Region 4 of Corynebacterium sigma-70 asks a binder to handle two kinds of chemistry at once. One part of the site is a helical surface of aromatic and aliphatic side chains with a polar rim. Beyond a short loop with exposed backbone groups lies another part, a helix lined with carboxylates that are costly to take out of water without a partner. All the structures and binding effects described here were computed, and none was measured.

The target sequence was: MATLTDLAAQTAATLDIDEAAARDALTTYLRQVEALDSRTIDPDDINPDDAAFLTESVRQAQRAGDLGTRELDHLADAVEAHHDAVDSAKFHADKRDRHIIAALRAGARMKEVTEITGLSRARIQQITRKQEQL

The starting minibinder, 85 residues long, was: SKTEARALAFAIYLTLQNIDATENEIEGLVKELAEAEERLKKKVRRAIKTALLRLARPIGNLAITVAEYIEALEEVAKEEAAEGG

Predicted structure:
Amino acid sequence: MATLTDLAAQTAATLDIDEAAARDALTTYLRQVEALDSRTIDPDDINPDDAAFLTESVRQAQRAGDLGTRELDHLADAVEAHHDAVDSAKFHADKRDRHIIAALRAGARMKEVTEITGLSRARIQQITRKQEQL
Amino acid sequence: SKTEARALAFAIYLTLQNIDATENEIEGLVKELAEAEERLKKKVRRAIKTALLRLARPIGNLAITVAEYIEALEEVAKEEAAEGG
Repeated sequence: MATLTDLAAQTAATLDIDEAAARDALTTYLRQVEALDSRTIDPDDINPDDAAFLTESVRQAQRAGDLGTRELDHLADAVEAHHDAVDSAKFHADKRDRHIIAALRAGARMKEVTEITGLSRARIQQITRKQEQL
Repeated sequence: SKTEARALAFAIYLTLQNIDATENEIEGLVKELAEAEERLKKKVRRAIKTALLRLARPIGNLAITVAEYIEALEEVAKEEAAEGG
């Protein structure tokens, strides 16, 4: 009889992965076996057949390159959030540029525009040229 | 071994469930794209692309896992023949 903690330590050592990752994989497979077989598996009292099956299932997942799927999903979410932030930054930069032009057309001094925006005079002149070409 | 063969069959089952879940996600996103306002369509298209790219690994894994399963079944058949005489 084994505990989920014992199996996680054994699996992590055998597969050279983090013990937390081994525990997550074993827990996931334990819950899926419970659902598939319509039974409860006590994580503090795992019979030898279930222990062998769970550890072998994690080993097969490693061979297939299936480990770390949850972490890859989180990475994909982070990449998407980064893309959204880049798009938002572009939108607000365009809005900022329109306000720069409006301030200059209203007679604001270039020095004050550079101080407020943190942009160089050359960059502000480039923004003004771009708008005039439209 | 029988344990290995069982674990590989389980891995095939899980891979098929993963593919099915991702297909359902893509179907929902395609419906969302059809209804989305123009300003949101770029975000929805990117989500669809991401979900499609996520299918590549489980589809490739399915082929590999089935091949390993067949090998495991052959090993079990040899063991049973040796034990049964």

In the starting model, the binder's first helix lay against the hydrophobic surface around target Y29, L36 and F53. Its second helix ran past the target loop, G65 to G68, and along the acidic stretch from D73 to D87. Each round applied one or more substitutions to the current lead and was judged against it.

Round 1 introduced N18→E, and the variant ranked about level with the starting design, which remained the lead. The asparagine, in the binder's first helix, had made no consistent contact with the target. The glutamate came close to target D66, placing like charges together. It gained no partner, and any repulsion was apparently too weak to matter.

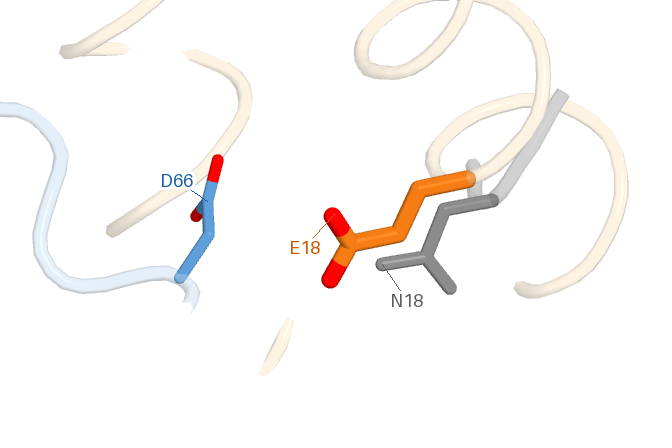
The N18→E substitution near target D66, with the old side chain in gray, the new one in orange and the target residue in blue. These views use one predicted model apiece and draw its polar contacts as dashes; the text counts only contacts that most of the models share.

Round 2 made R46→L, which was predicted to be harmful. From the second helix, binder R46 had formed salt bridges with target E80, D84 and D87 while resting against H83. With leucine there, the binder could no longer be placed reliably on the target. Arginine spreads its positive charge over a broad group at the end of a long chain, which suits a cluster of carboxylates, and leucine presumably had nothing to offer them.

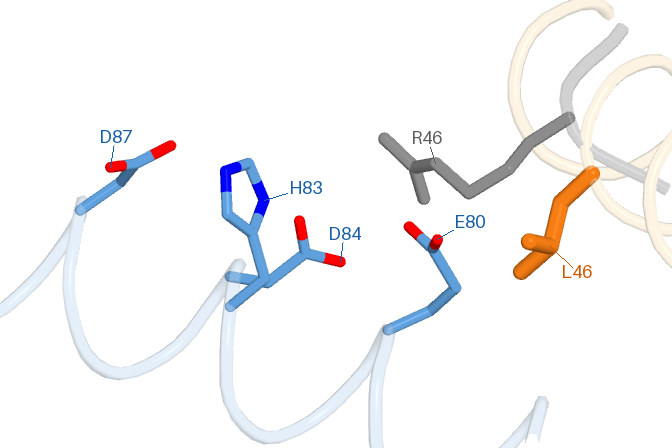
R46→L shown with target E80, H83, D84 and D87.

In round 3, R46→H also ranked worse than the lead, and the model again settled on no clear binding arrangement. Histidine is polar, but it is shorter than arginine and mostly uncharged near neutral pH. Together with the leucine result, this suggested that the acidic cluster called for charge and reach, and that polarity alone was insufficient.

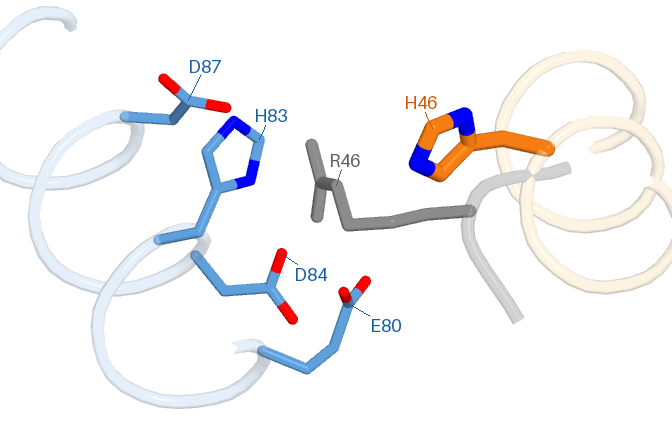
R46→H shown with target E80, H83, D84 and D87.

The substitution in round 4, F10→L, was expected to reduce affinity. Binder F10 sat in the middle of the first helix's contact face, against target Y29, Q32, L36, F53 and S57. The leucine variant gave no dependable complex. Since leucine is also hydrophobic, the likely loss was the size and flat shape of the ring, which could span a patch that included aromatic side chains.

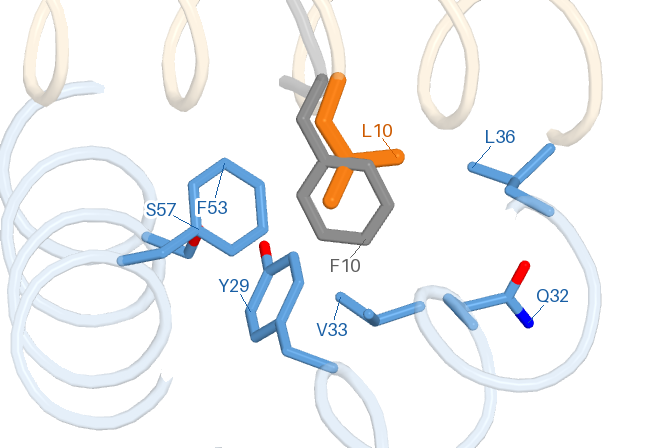
F10→L among target Y29, Q32, V33, L36, F53 and S57.

Round 5 combined R6→A/L8→I and scored below the lead. In the first helix, binder R6 had leaned on target F53, despite the nearby positive charge of target R39, and binder L8 had touched target Q60. The variant's position was too uncertain to assign new contacts. Alanine would have removed the packing along with any repulsion, and the β-branched isoleucine is less comfortable in a helix than leucine, so either change could have been responsible.

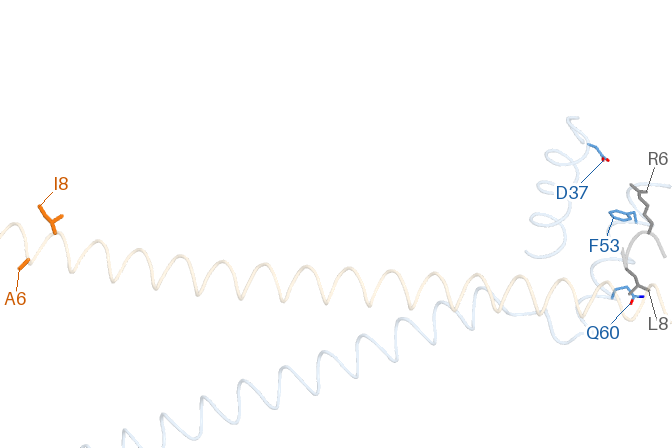
R6→A/L8→I laid onto the earlier design's pose, with target D37, F53 and Q60.

Round 6 paired R6→K/R54→E, a combination computed to be unfavorable. Binder R54, in the second helix, had formed a salt bridge with target D73, and glutamate would have set one acid against another. That was a plausible cause, but lysine at binder position 6 may also have covered target F53 less well than arginine. No well-defined complex emerged to help distinguish the two.

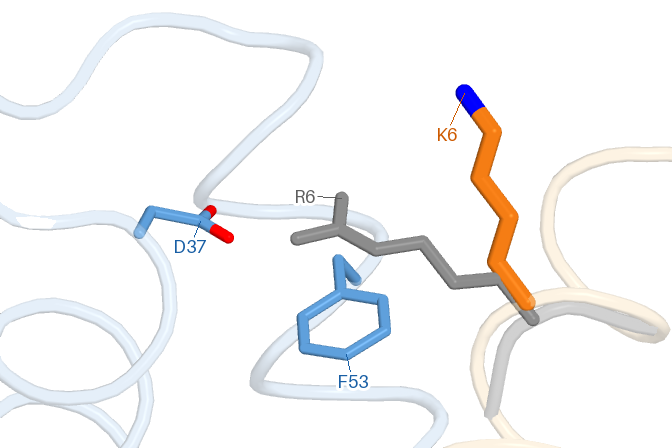
R6→K shown with target D37 and F53.

In round 7, E4→N ranked worse. Binder E4, near the start of the first helix, lay close to target E56, so removing its charge might have been expected to relieve a repulsion. Instead the model lost its hold on where the binder sat. The starting contacts did not explain this result.

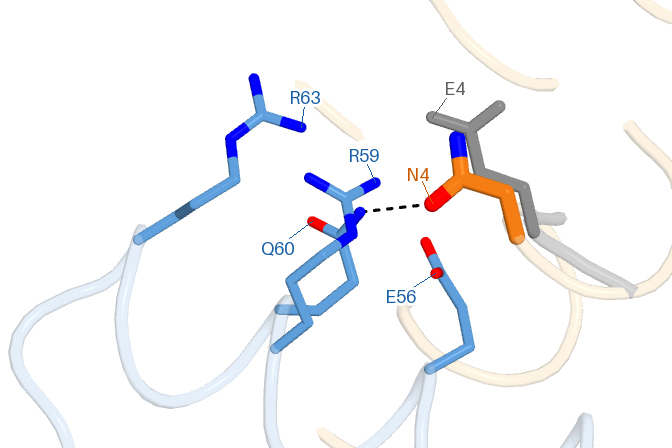
E4→N shown with target E56, R59, Q60 and R63.

Round 8 brought in A7→K/L14→D/K43→Y, and the set was predicted to be harmful. Binder A7 had been tucked against target F53, E56 and S57, binder L14 had lain on target Y29, and binder K43 had paired with target D84. No trustworthy placement survived. Lysine may have crowded a space suited to a methyl group, aspartate put a charge at a hydrophobic contact, and tyrosine gave up a salt bridge, but their separate costs could not be assigned.

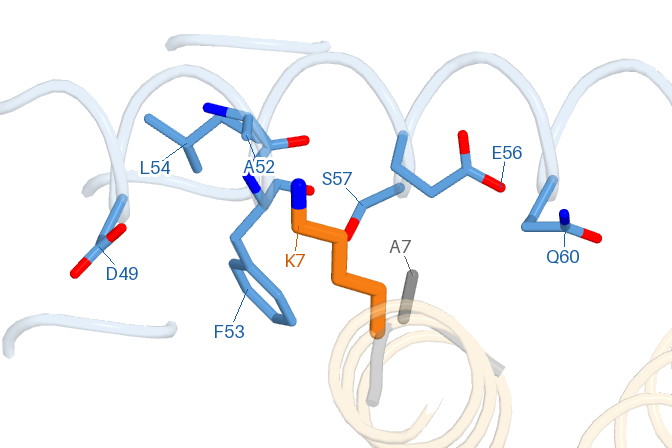
A7→K laid onto the earlier design's pose, with target residues including A52, F53, E56 and S57.

With F10→H/N61→V, round 9 scored below the lead and left the binding geometry unresolved. Histidine kept a ring at binder position 10, though a smaller and more polar one, probably a poorer match for the surface around target Y29 and F53. In the second helix, binder N61 had touched target A64 and hydrogen bonded to its backbone, a bond that a valine side chain cannot make. Given round 4, the loss of phenylalanine might have been enough, so the round said little about valine itself.

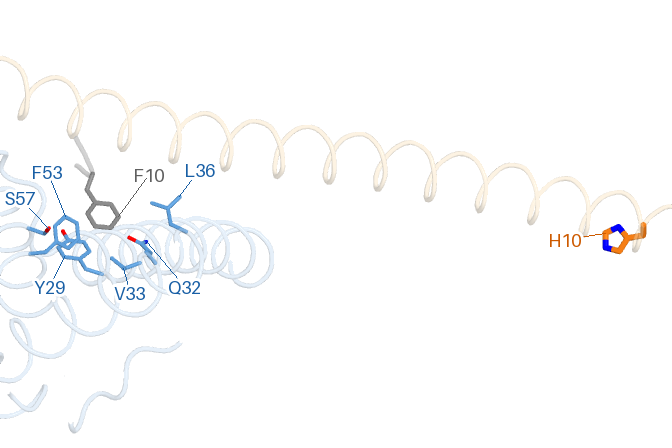
F10→H laid onto the earlier design's pose, with target Y29, Q32, V33, L36, F53 and S57.

Round 10 tried L14→S/N61→H, which was expected to reduce affinity. Serine is too small and polar to reproduce the contact of binder L14 with target Y29, while histidine changed the shape and hydrogen-bonding geometry of the side chain beside target A64. Both explanations remained inferences, because the changes came together and the variant had no reliable docked structure.

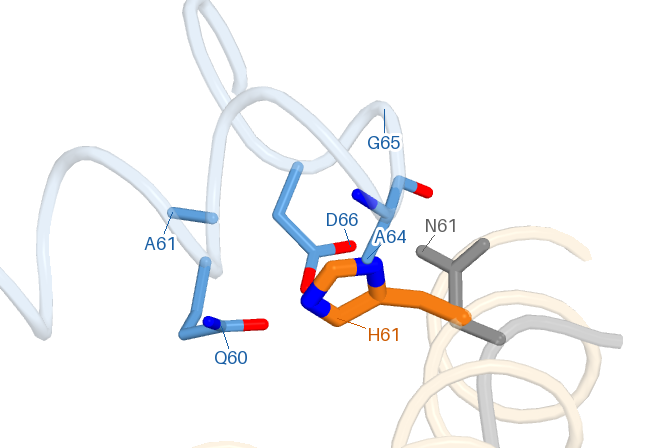
N61→H laid onto the earlier design's pose, with target Q60, A61, A64, G65 and D66.

Round 11 made E4→D, and it was computed to be unfavorable. Aspartate kept the negative charge that had lain near target E56, on a side chain shorter by one methylene, and the binder's placement became uncertain. Since asparagine had also ranked worse, charge alone could not account for this position. Both residues favor a helix less than glutamate does and reach less far, but the contacts did not establish a cause.

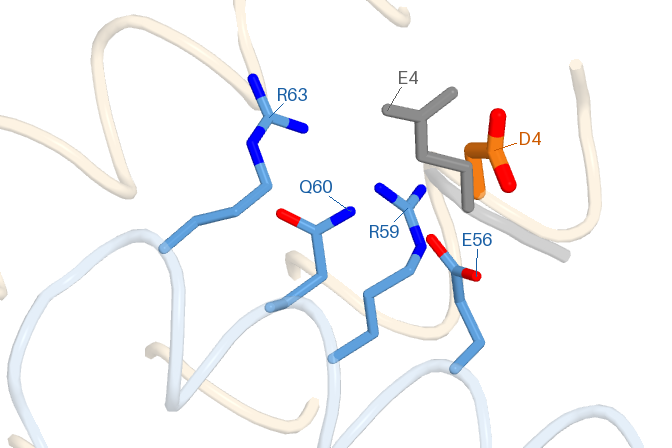
E4→D shown with target E56, R59, Q60 and R63.

In round 12, R57→L ranked worse than the lead, which was still the starting design. Binder R57 had reached from the second helix to the target loop, hydrogen bonding to the backbone of G65 and forming a salt bridge with D66. A leucine side chain can do neither, which probably explained why no convincing complex was obtained.

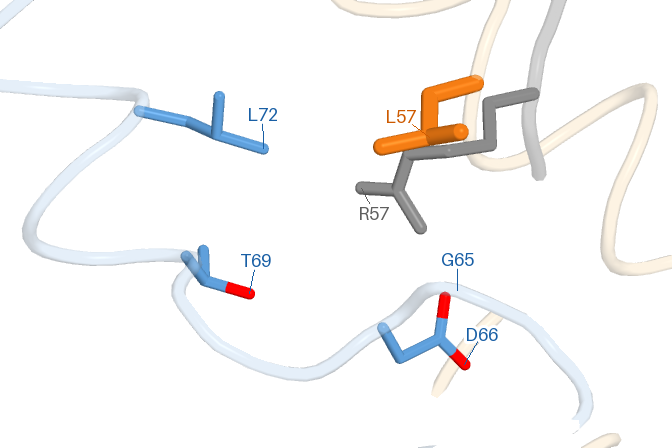
R57→L shown with target G65, D66, T69 and L72.

Round 13 combined A11→L/N61→I, ranked far better and became the current lead. Binder A11 had made no lasting contact, whereas L11 reached target Y29, Q60 and A61, extending the hydrophobic face beside binder F10 and L14. On the second helix, I61 gave up the asparagine's hydrogen bond and lay along target A64, G65 and D66. Binder R57 also gained hydrogen bonds to the backbone of target D66 and L67 and came to rest against T69. A closer fit of both helices was the likely reason for the large gain, although neither substitution was tested alone.

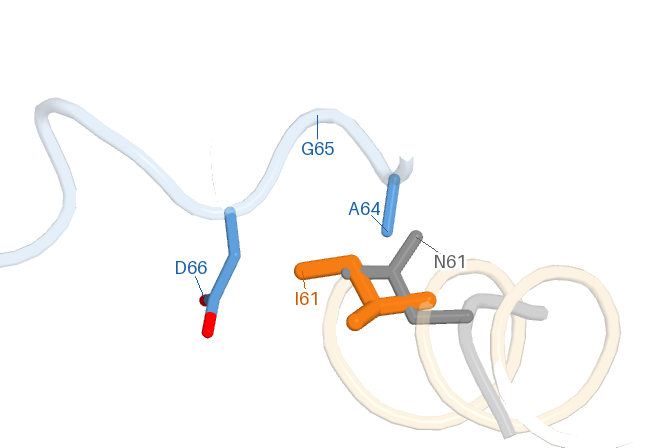
N61→I shown with target A64, G65 and D66.

Round 14 added E68→N, which was predicted to be helpful and was carried forward. Binder E68, in the second helix, had lain against target R63 and formed a salt bridge with it. Asparagine kept the packing and made a hydrogen bond, while binder E71, a turn farther along, took over the salt bridge. Elsewhere, binder E4 and L11 gained contact with target E56 and S57 respectively, and binder I61 lost touch with target A64. The benefit may have come from giving target R63 a neutral hydrogen-bonding partner as well as a charged one.

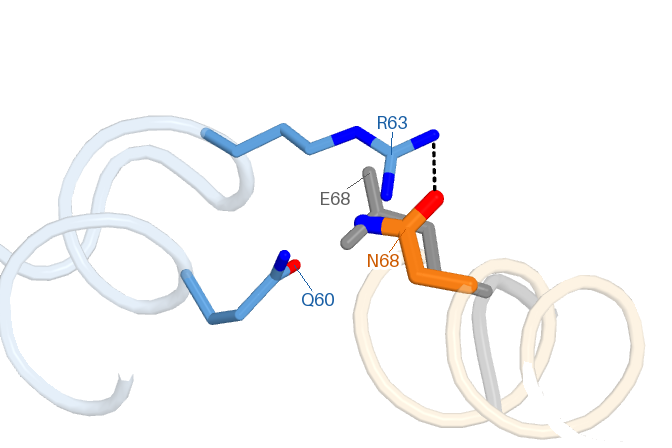
E68→N shown with target Q60 and R63.

Round 15 introduced E4→S/A47→R/P58→F, which scored above the current lead and replaced it. In the preceding model, binder E4 had formed salt bridges with target R59 and R63 and a hydrogen bond with Q60, but it had also pressed against the like-charged E56. Serine gave up those partners and hydrogen bonded to target E56 itself. In the second helix, neither A47 nor P58 had made steady contact. The new R47 only grazed target E80, while F58 settled against target T69, and binder K43 gained packing against target D84. Removing a proline may also have steadied the helix. Any of these could have contributed, so the round did not show that serine alone was preferable to glutamate.

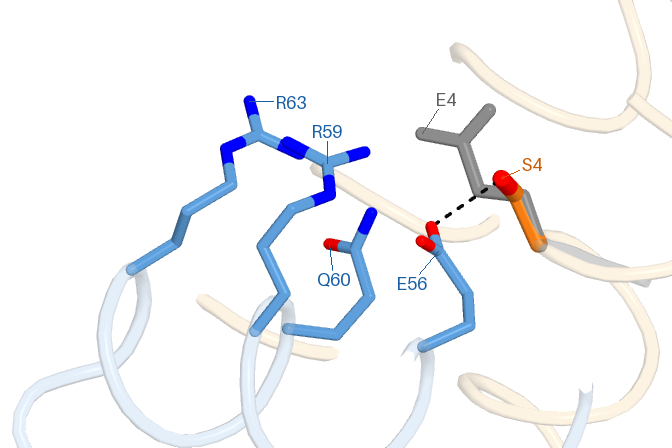
E4→S shown with target E56, R59, Q60 and R63.

In round 16, R54→H was predicted to be harmless but no improvement, and the lead was kept. The salt bridge between binder R54 and target D73 gave way to glancing contacts with target D73 and A76. That bridge therefore appeared dispensable in this design. This was compatible with round 6, which had reversed the charge and altered another residue in a different background.

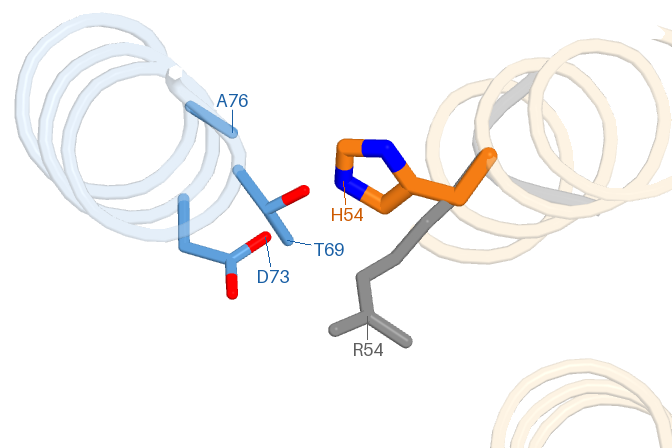
R54→H shown with target T69, D73 and A76.

The best design overall was the one from round 15. It carried E4→S/A11→L/A47→R/P58→F/N61→I/E68→N, ranked far better than the start and had a confidently predicted interface.

Its sequence was: SKTSARALAFLIYLTLQNIDATENEIEGLVKELAEAEERLKKKVRRRIKTALLRLARFIGILAITVANYIEALEEVAKEEAAEGG

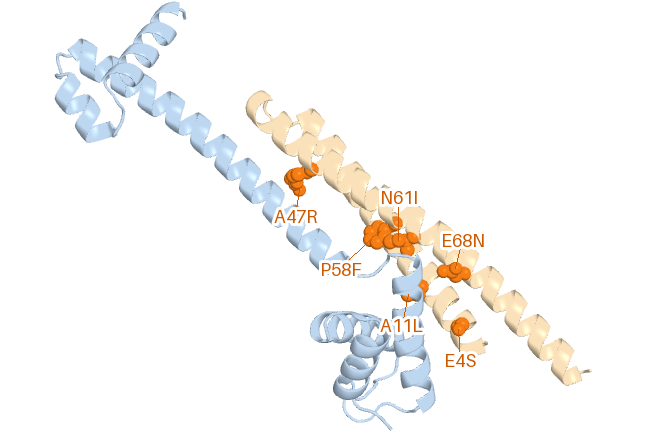
The whole final complex, with the target in pale blue, the binder in pale orange and the side chains that differ from the start as orange spheres.

Taken together, the predictions favored a first helix with a continuous hydrophobic face toward target Y29, L36 and F53. On the binder, that meant phenylalanine at position 10, with leucines at 11 and 14 and a small residue at 7, although those three were only changed in combinations. Along the second helix they favored arginine at 46 for target E80, D84 and D87, and arginine at 57 for the backbone of the target loop. The best design placed nonpolar side chains, F58 and I61, beside that loop, and met target R63 with a neutral amide at 68 and a glutamate at 71.

The predictions argued against a smaller side chain at binder position 10 and against trading R46 or R57 for shorter, uncharged residues. Less directly, they disfavored polar residues at 14, bulk at 7 and an acid at 54. Binder position 4 called for care, since asparagine and aspartate ranked worse in the starting design, while a serine hydrogen bonded to target E56 was part of the best one.